The binder, a nanobody, covers a largely helical surface of a SUI1 domain-containing protein. Leucines and phenylalanines from the target's N-terminal segment and two later helices form a nonpolar patch, accompanied by polar and charged side chains.

Target sequence: MKSLEDQLKNLFPDHEPKEVPETEEESTIWMQDDPLICKYEKRKGKPITIIEGYTGADSDFKILAKEIKQLLSVGGSFKNEQIIIQGDYRDKIMQFLKDKGFKVKRVGG

Starting binder sequence: QVQLQESGGGLVQAGGSLRLSCTTSGRTGPIFVVSWFRQAPGEEREFVGAIRAYAGNTDYADSVKGRFTISRDNAKNTFYLQMNSLKTEDTAVYYCAAHVTPFGSGSSEYDYWGQGTQVTVSS

Co-folded model of the target and the binder:
């Protein structure tokens, strides 16, 4: 049976070529007990969403950033132990993080 | 490990409307894409439409554009297929399917399918 990915390529026209995780056959992101912090900022009138407070390896947090960018088809970066996402995606990102098993706190407005 | 249950199928007259539901249960991890397919007797299963579960973007087969709409219940694990202006050629078993990780591998390991619900459109 063909995979859904093969059948749904049109839904992901901005899908980038697969990046192979450098170190793992099965990507498992370390799940901390303390909440991740989800913040909103405006920079020059443009909204951004910031996720921070991860105490595991930076490589794990970068995997999470990649997943968020893929799930929303948005731009973003990893900088200073923060995931920075262009746009106000707090609700969607918080729901995804909760579904993945993290505790999450909203900070700011 | 996610389970999908379709409901809402039945008999409807041409020109009518029907809403199918796809309810997800089991493991509470993320679902990235939900899609609808259909299969008429003696035919291959064909794509109907899909929705990105978090982003909300949708795509549809040309044969159903403008007539069918996929949506998600924001508070729940339910996805809908609203079918309007139904035609006899829409008669089929309708399946929902879910992919539970980001795309990239091409693997079907993370694809999950419902059992299907019959839609019959009479003239």
């Amino acid at each position: 049976m063909k995979s859904l990915e093969d059948q749904l390529k049109n839904l992901f026209p901005d899908h980038e070529p697969k990046e192979v995780p450098e170190t793992e056959e099965e990507s498992t992101i370390w799940m901390q007990d303390d909440p991740l912090i989800c913040k909103y900022e405006k920079r020059k009138g443009k909204p951004i969403t910031i996720i921070e407070g991860y105490t595991g390896a930076d490589s794990d947090f970068k995997i999470l950033a990649k997943e968020i960018k893929q799930l929303l088809s948005v731009g973003g970066s990893f900088k200073n132990e923060q995931i920075i996402i262009q746009g106000d995606y707090r609700d969607k990102i918080m729901q995804f993080l909760k579904d993945k098993g993290f505790k999450v706190k909203r900070v700011g407005g | 490990q996610v389970q999908l249950q379709e409901s809402g199928g039945g008999l409807v007259q041409a020109g009518g409307s029907l809403r199918l539901s796809c309810t997800t249960s089991g493991r509470t991890g993320p679902i990235f894409v939900v899609s609808w397919f259909r299969q008429a007797p003696g035919e291959e299963r064909e794509f109907v439409g899909a929705i990105r579960a978090y982003a909300g973007n949708t795509d549809y087969a040309d044969s159903v554009k403008g007539r069918f709409t996929i949506s998600r219940d924001n508070a729940k694990n339910t996805f809908y297929l609203q079918m309007n202006s139904l035609k006899t050629e829409d008669t089929a078993v309708y399946y929902c399917a879910a992919h539970v990780t980001p795309f990239g591998s091409g693997s079907s390991e993370y694809d999950y399918w419902g059992q299907g619900t019959q839609v019959t459109v009479s003239s």

Numbering is sequential along each chain and follows no antibody scheme. Each variant is compared with the baseline, the best design so far. Every structure and outcome here reflects a computed view of the interface rather than a laboratory measurement.

## Step 1: positions 52 and 103

The binder's substitutions are arginine 52 to asparagine in CDR2 and phenylalanine 103 to leucine in CDR3. Arg52 lies against target Leu11 and Phe12 and hydrogen-bonds to target Ser73, while Phe103 touches target Glu5, Leu8 and Phe12. The pair greatly enhances predicted affinity and becomes the baseline.

The binder shifts position. Asn52 hydrogen-bonds to the backbone of target Leu71, and Leu103 touches target Phe12 and Leu71. Binder Asn57 gains a hydrogen bond to the target's Leu11 backbone, as does binder Tyr110 to target Gln7. The shorter amide may let CDR2 settle closer, though neither substitution is tested alone.

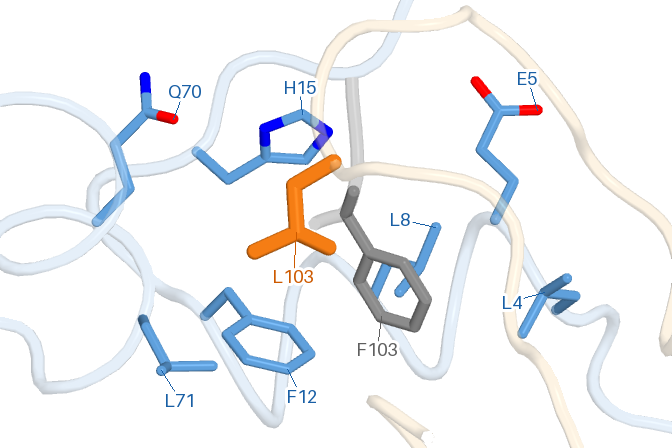
Phenylalanine 103 to leucine, with the old side chain gray, the new one orange, and target residues including Leu8, Phe12 and Leu71 blue. Dashes in these pictures mark polar contacts in a single prediction; the text counts only contacts that most of the models share.

## Step 2: positions 54, 109 and 110

This step changes tyrosine 54 to leucine in CDR2, with glutamate 109 to tyrosine and tyrosine 110 to isoleucine in CDR3. Tyr54 contacts target Leu71, Gln95, Phe96 and Asp99, hydrogen-bonding to the aspartate. Glu109 grazes target Leu4, while Tyr110 rests on it and hydrogen-bonds to target Gln7. After these substitutions, the binder is predicted to bind far more loosely, and the baseline stays.

No reliable placement emerges. Losing both tyrosines' rings and hydroxyls is a plausible cause.

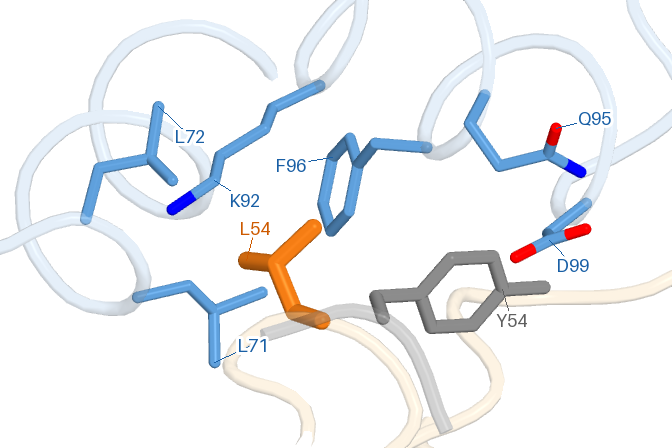
Tyrosine 54 to leucine, with target Leu71, Gln95, Phe96 and Asp99.

## Step 3: positions 99, 103 and 104

CDR3 receives histidine 99 to arginine, leucine 103 to phenylalanine and glycine 104 to tyrosine. His99 touches target Leu4, Leu103 touches target Phe12 and Leu71, and Gly104 skims target His15 and Lys18. The predicted effect on binding is an improvement, and all three substitutions enter the baseline.

Arg99 lies against target Leu8. Phe103 keeps the leucine's partners and adds target His15 and Gln70, while Tyr104 leans on target Glu67 and hydrogen-bonds to it. The rings probably cover more surface, but each substitution's share is unknown.

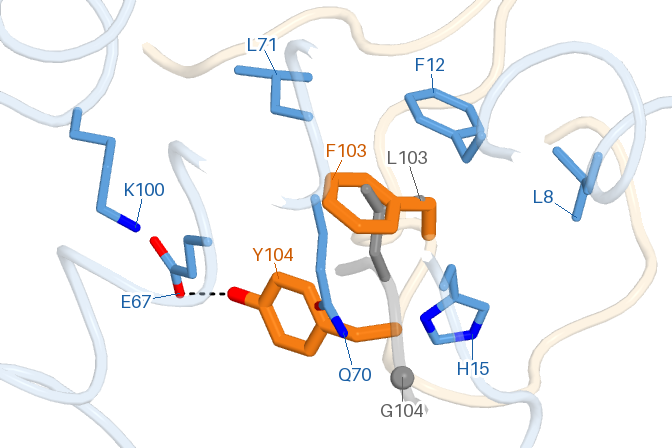
Leucine 103 to phenylalanine and glycine 104 to tyrosine, with target Phe12, His15, Glu67, Gln70 and Leu71.

## Step 4: positions 30 and 103

Proline 30 to glycine in CDR1 accompanies phenylalanine 103 to leucine. Pro30 sits against target Phe96, Asp99 and Lys100, and Phe103 against target Phe12, His15, Gln70 and Leu71. The variant's modelled engagement with the target fades sharply, so the baseline holds.

Gly30 only brushes target Lys100, and Leu103 retains just target Phe12. Binder Tyr104 loses target Glu67, although Arg99 gains target Leu4. Both smaller residues likely leave surface uncovered, and glycine may also loosen CDR1.

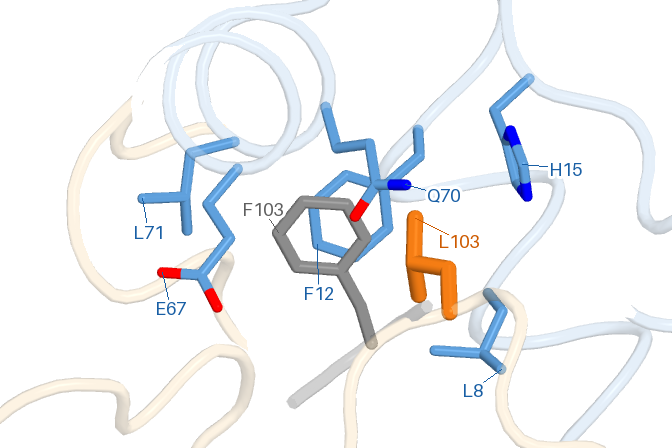
Phenylalanine 103 to leucine, with target Phe12, His15, Gln70 and Leu71.

## Step 5: positions 30, 54 and 104

The substitutions are proline 30 to glutamate, tyrosine 54 to serine and tyrosine 104 to asparagine. Pro30 and Tyr54 share target Phe96 and Asp99, and Tyr104 bonds to target Glu67. Computed engagement is greatly reduced, and the variant is set aside.

Its binding geometry is uncertain. Small polar residues probably cannot replace the rings, and Glu30 may repel target Asp99.

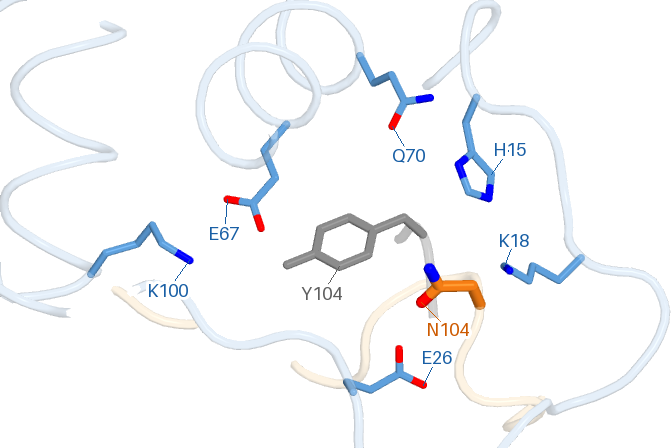
Tyrosine 104 to asparagine, overlaid on the baseline pose, with target His15, Glu67 and Gln70.

## Step 6: positions 52 and 110

Asparagine 52 to arginine is paired with tyrosine 110 to valine. Asn52 touches target Leu11 and Phe12 and bonds to the target's Leu71 backbone, while Tyr110 contacts target Leu4 and Gln7. The pair makes the nanobody a far poorer predicted binder and is not kept.

The complex has no dependable arrangement. Arginine may fit the shifted pose badly, and valine's side chain cannot hydrogen-bond to target Gln7.

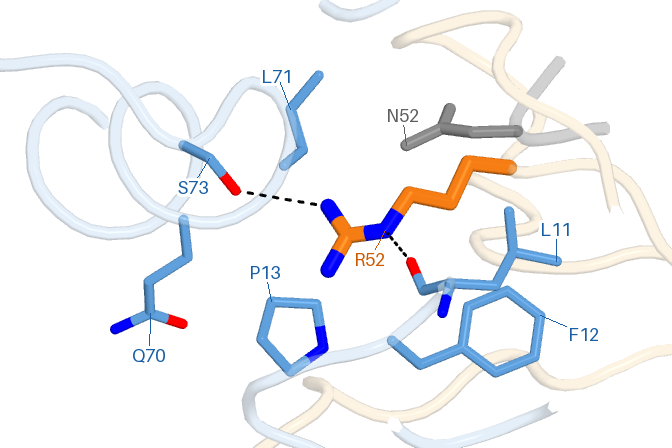
Asparagine 52 to arginine, with target Leu11, Phe12, Leu71 and Ser73.

## Step 7: positions 30 and 109

This step changes proline 30 to isoleucine and glutamate 109 to valine. Pro30 meets target Phe96, Asp99 and Lys100, whereas Glu109 hardly reaches target Leu4. The substitutions strongly reduce predicted affinity, leaving the baseline unchanged.

The binder cannot be placed with confidence. Isoleucine is also nonpolar, so proline's shape or rigidity may matter, though the loss of charge at 109 could contribute.

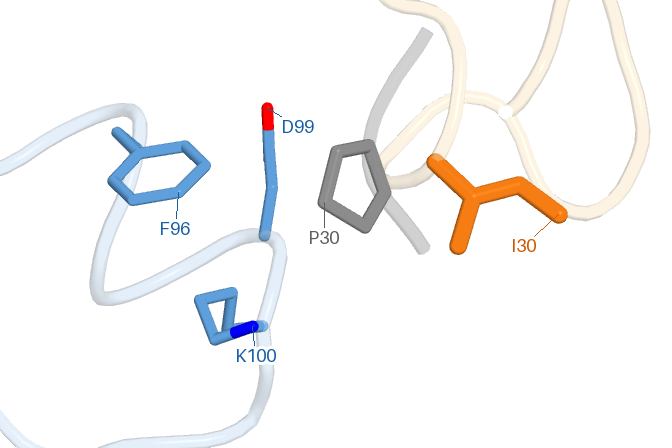
Proline 30 to isoleucine, overlaid on the baseline pose, with target Phe96, Asp99 and Lys100.

## Step 8: positions 29, 103 and 108

Glycine 29 to serine in CDR1 joins phenylalanine 103 to leucine and serine 108 to arginine in CDR3. Gly29 grazes target Asp99, Ser108 grazes target Leu4, and Phe103 spans target Phe12, His15, Gln70 and Leu71. Afterward, the binder is expected to bind much more loosely, and the baseline stands.

Ser29 and Arg108 remain peripheral, while Leu103 keeps only target Phe12. As in step 4, the missing ring is a likely contributor, which suggests that the gain in step 1 may come despite the leucine.

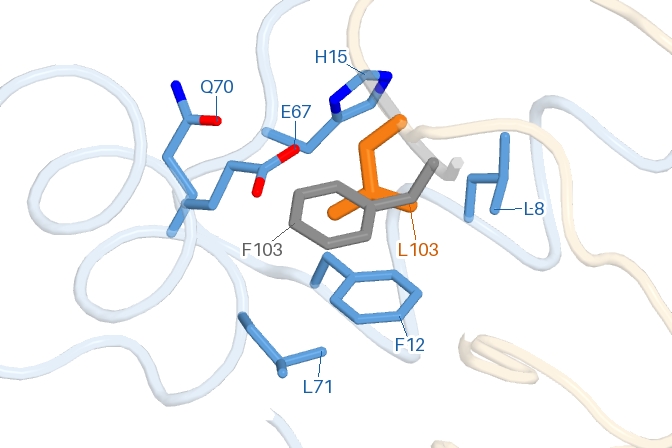
Phenylalanine 103 to leucine, shown with target Leu8, Phe12, His15 and Leu71.

## Step 9: positions 52 and 58

CDR2 receives asparagine 52 to leucine and threonine 58 to leucine. Asn52 bonds to the target's Leu71 backbone, and Thr58 skims target Leu11. The predicted effect on binding is a large reduction, so neither is carried forward.

Leu52 still touches target Leu11 and Phe12 but lacks the hydrogen bond, and Leu58 stays marginal. Amid other rearrangements, binder Val33 loses target Leu11 and Phe12. Since leucine is close to asparagine in size, the amide's polarity appears important.

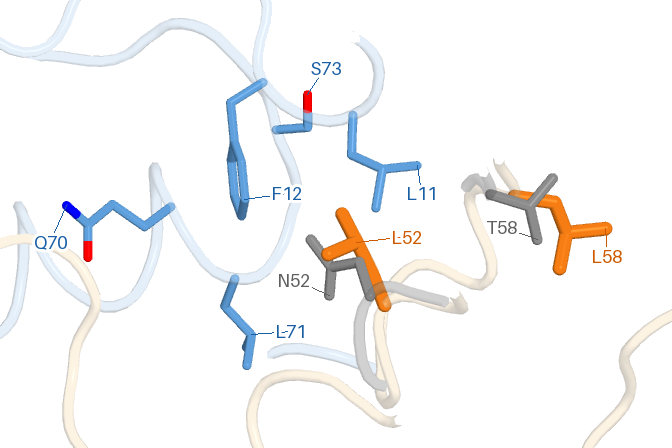
Asparagine 52 to leucine and threonine 58 to leucine, with target Leu11, Phe12 and Leu71.

## Step 10: positions 57 and 109

The substitutions are asparagine 57 to isoleucine in CDR2 and glutamate 109 to leucine. Asn57 hydrogen-bonds to the target's Leu11 backbone, and Glu109 brushes target Leu4. The variant's predicted engagement fades, and the baseline remains.

Ile57 rests on target Leu11 and Pro13, Leu109 stays peripheral, and binder Phe103 loses target Leu71. The new nonpolar contact apparently does not repay the lost hydrogen bond.

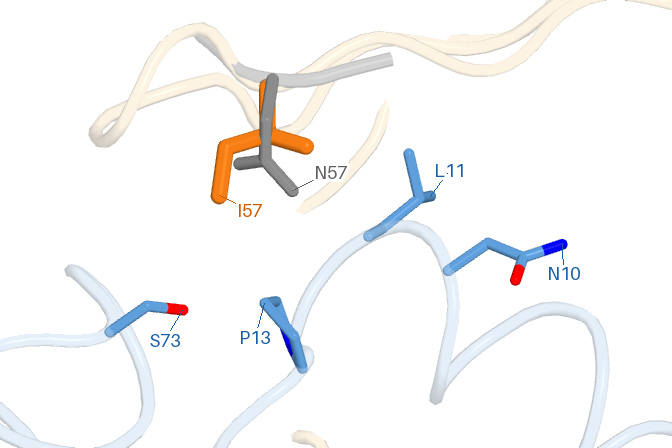
Asparagine 57 to isoleucine, with target Asn10, Leu11 and Pro13.

## Step 11: positions 32, 57 and 104

Phenylalanine 32 to tryptophan in CDR1 comes with asparagine 57 to isoleucine and tyrosine 104 to histidine. Phe32 touches target Leu71 and Phe96, while Asn57 and Tyr104 bond to target Leu11 and Glu67, respectively. Modelled engagement is reduced relative to the baseline, which is retained.

Trp32 adds target Phe12, Glu67 and Gln70, but Ile57 loses the backbone bond and His104 leaves target Glu67. Those losses may outweigh the broader contact, and tryptophan's own effect is unresolved.

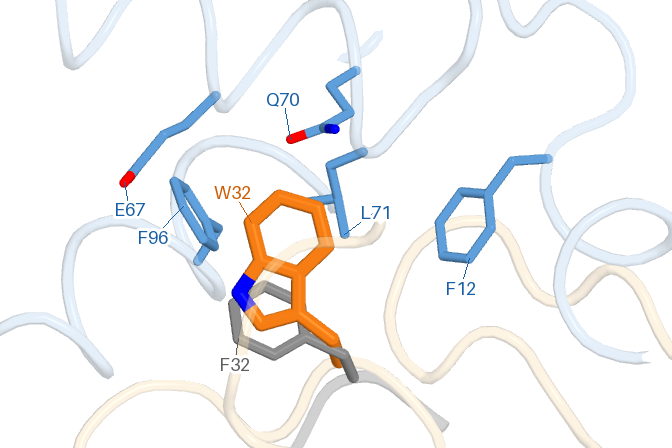
Phenylalanine 32 to tryptophan, with target Phe12, Glu67, Gln70, Leu71 and Phe96.

## Step 12: positions 52 and 55

This step changes asparagine 52 to isoleucine and alanine 55 to lysine, both in CDR2. Asn52 bonds to target Leu71, while Ala55 touches target Leu72 and uses its backbone to hydrogen-bond to target Lys92. The pair yields a much poorer predicted binder and is dropped.

No trustworthy pose results. Isoleucine lacks the amide, and lysine may crowd the site or repel target Lys92.

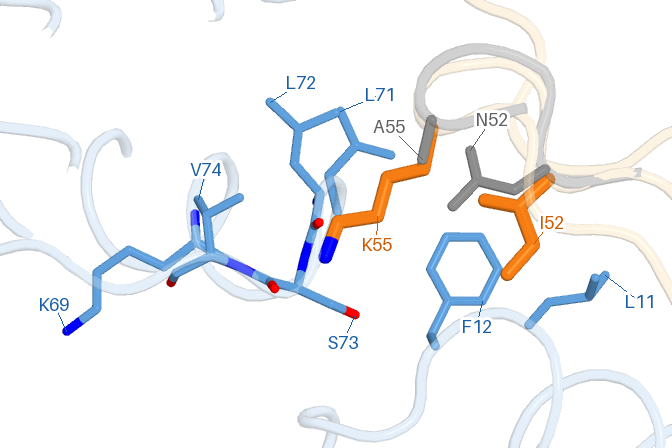
Asparagine 52 to isoleucine and alanine 55 to lysine, overlaid on the baseline pose, with target Leu11, Phe12, Leu71 and Leu72.

## Step 13: positions 54 and 110

Tyrosine 54 to lysine accompanies tyrosine 110 to phenylalanine. These tyrosines hydrogen-bond to target Asp99 and Gln7, respectively. The substitutions greatly reduce computed affinity, and the baseline stays.

The new contacts cannot be assigned reliably. Lysine could in principle pair with target Asp99 but offers no flat face for target Leu71 and Phe96, and phenylalanine lacks the hydroxyl. Either change may be responsible.

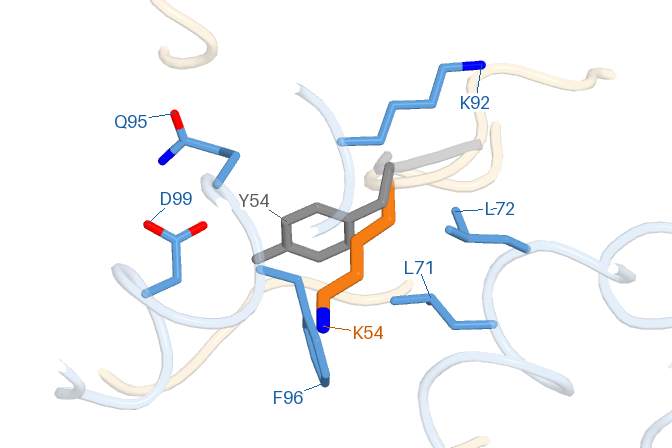
Tyrosine 54 to lysine, overlaid on the baseline pose, with target Leu71, Lys92, Phe96 and Asp99.

## Step 14: positions 54 and 108

The substitutions are tyrosine 54 to histidine and serine 108 to alanine. Tyr54 lies among target Leu71, Gln95, Phe96 and Asp99, whereas Ser108 scarcely meets target Leu4. After both, the binder is predicted to bind far more loosely, and neither is kept.

Its placement is uncertain. With Ser108 so peripheral, histidine is the likelier cause, perhaps because its smaller ring cannot both fill the site and reach target Asp99.

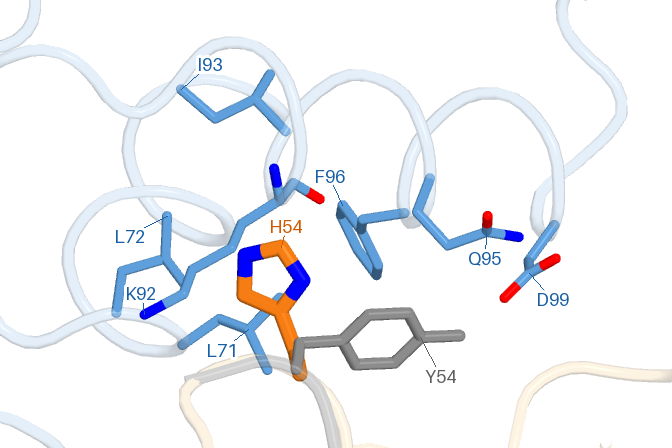
Tyrosine 54 to histidine, overlaid on the baseline pose, with target Leu71, Gln95, Phe96 and Asp99.

## Step 15: positions 52, 102 and 110

This step combines asparagine 52 to arginine, proline 102 to valine and tyrosine 110 to valine. Asn52 and Tyr110 bond to target Leu71 and Gln7, respectively, while Pro102 in CDR3 has no consistent partner. The expected effect on binding is a large reduction, and the baseline holds.

No convincing pose appears. Step 6 behaves similarly without Val102, so this says little about the proline.

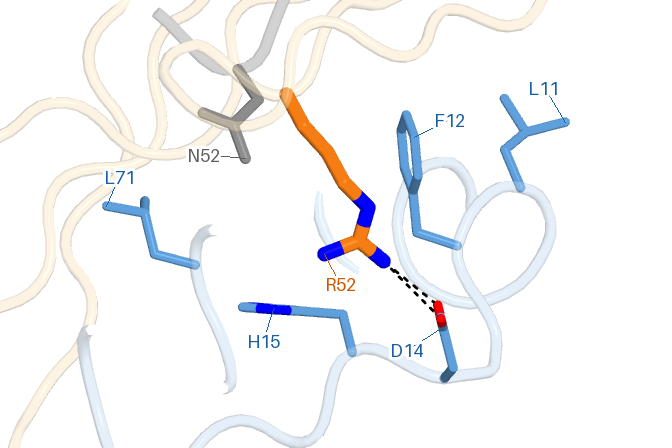
Asparagine 52 to arginine, with target Leu11, Phe12, His15 and Leu71.

## Step 16: positions 103 and 110

Phenylalanine 103 to tyrosine is paired with tyrosine 110 to leucine. Phe103 contacts target Phe12, His15, Gln70 and Leu71, and Tyr110 contacts target Leu4 and Gln7. The variant's computed engagement fades, so it is set aside.

The binder moves, making some new contacts near the target's N-terminus. Tyr103 now meets target His15 and Pro21, Leu110 has no lasting contact, and Tyr104 loses target Glu67. The added hydroxyl may suit the nonpolar site poorly, or losing Tyr110 may let the binder slide.

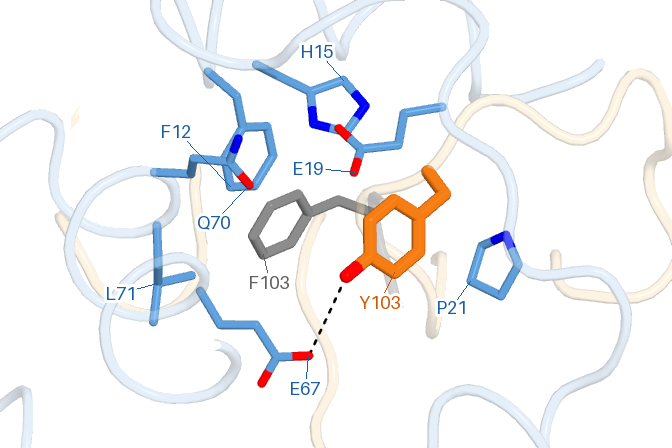
Phenylalanine 103 to tyrosine, with target Phe12, His15, Pro21 and Leu71.

## Step 17: positions 51 and 104

Isoleucine 51 to leucine in CDR2 accompanies tyrosine 104 to serine. Ile51 grazes target Leu11, and Tyr104 bonds to target Glu67. The pair makes the nanobody a poorer predicted binder, and the baseline stands.

Leu51 remains marginal, while Ser104 only skims target Pro21 and Gln70. Serine keeps a hydroxyl but is probably too short to deliver it to target Glu67.

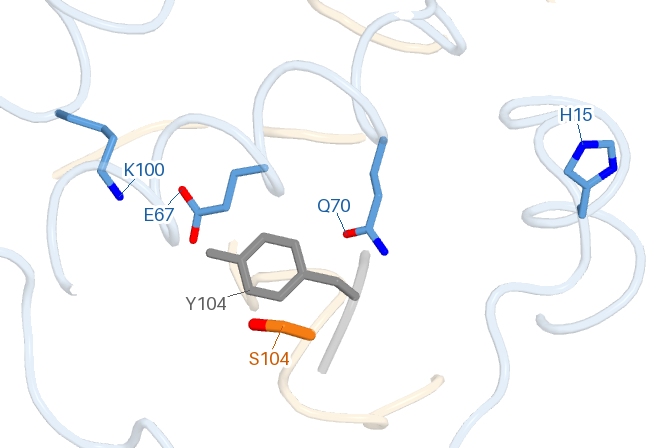
Tyrosine 104 to serine, with target His15, Glu67, Gln70 and Lys100.

## What the predictions favor

The best design is the step 3 variant, which differs from the start by arginine 52 to asparagine, histidine 99 to arginine and glycine 104 to tyrosine. It ranks far above the start, and its predicted interface is moderately confident.

Final binder sequence: QVQLQESGGGLVQAGGSLRLSCTTSGRTGPIFVVSWFRQAPGEEREFVGAINAYAGNTDYADSVKGRFTISRDNAKNTFYLQMNSLKTEDTAVYYCAARVTPFYSGSSEYDYWGQGTQVTVSS

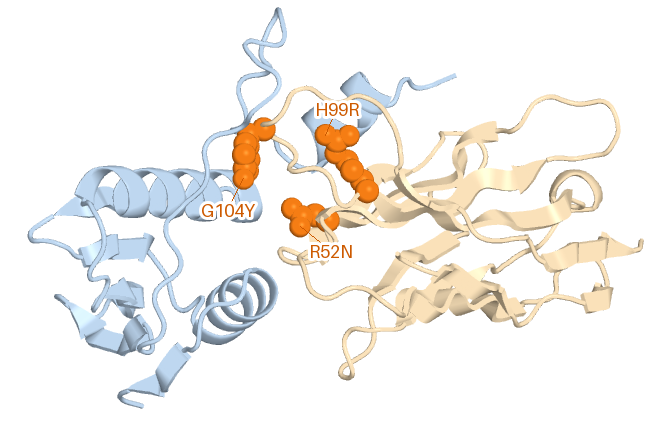
The final complex, with the target pale blue, the binder pale orange, and side chains that differ from the start as orange spheres.

Every step combines substitutions, so preferences at single positions are inferences. Over the target's nonpolar patch, the predictions favor rings: binder Pro30, Phe32 and Tyr54 around target Phe96, and binder Phe103 bridging target Phe12 and Leu71. They favor compact amides, Asn52 and Asn57, for the target backbone at Leu71 and Leu11. Binder tyrosines 54, 104 and 110 combine broad contact with hydrogen bonds to target Asp99, Glu67 and Gln7, respectively. Binder Ala55 and Arg99 add contact with target Leu72 and Leu8.

The predictions disfavor variants that replace Pro30, exchange those asparagines or tyrosines, put lysine at 55 or, in the final pose, put leucine or tyrosine at 103. Above all, they weigh against trading a hydrogen bond for nonpolar bulk, as this surface appears to want close packing and polar pairing together.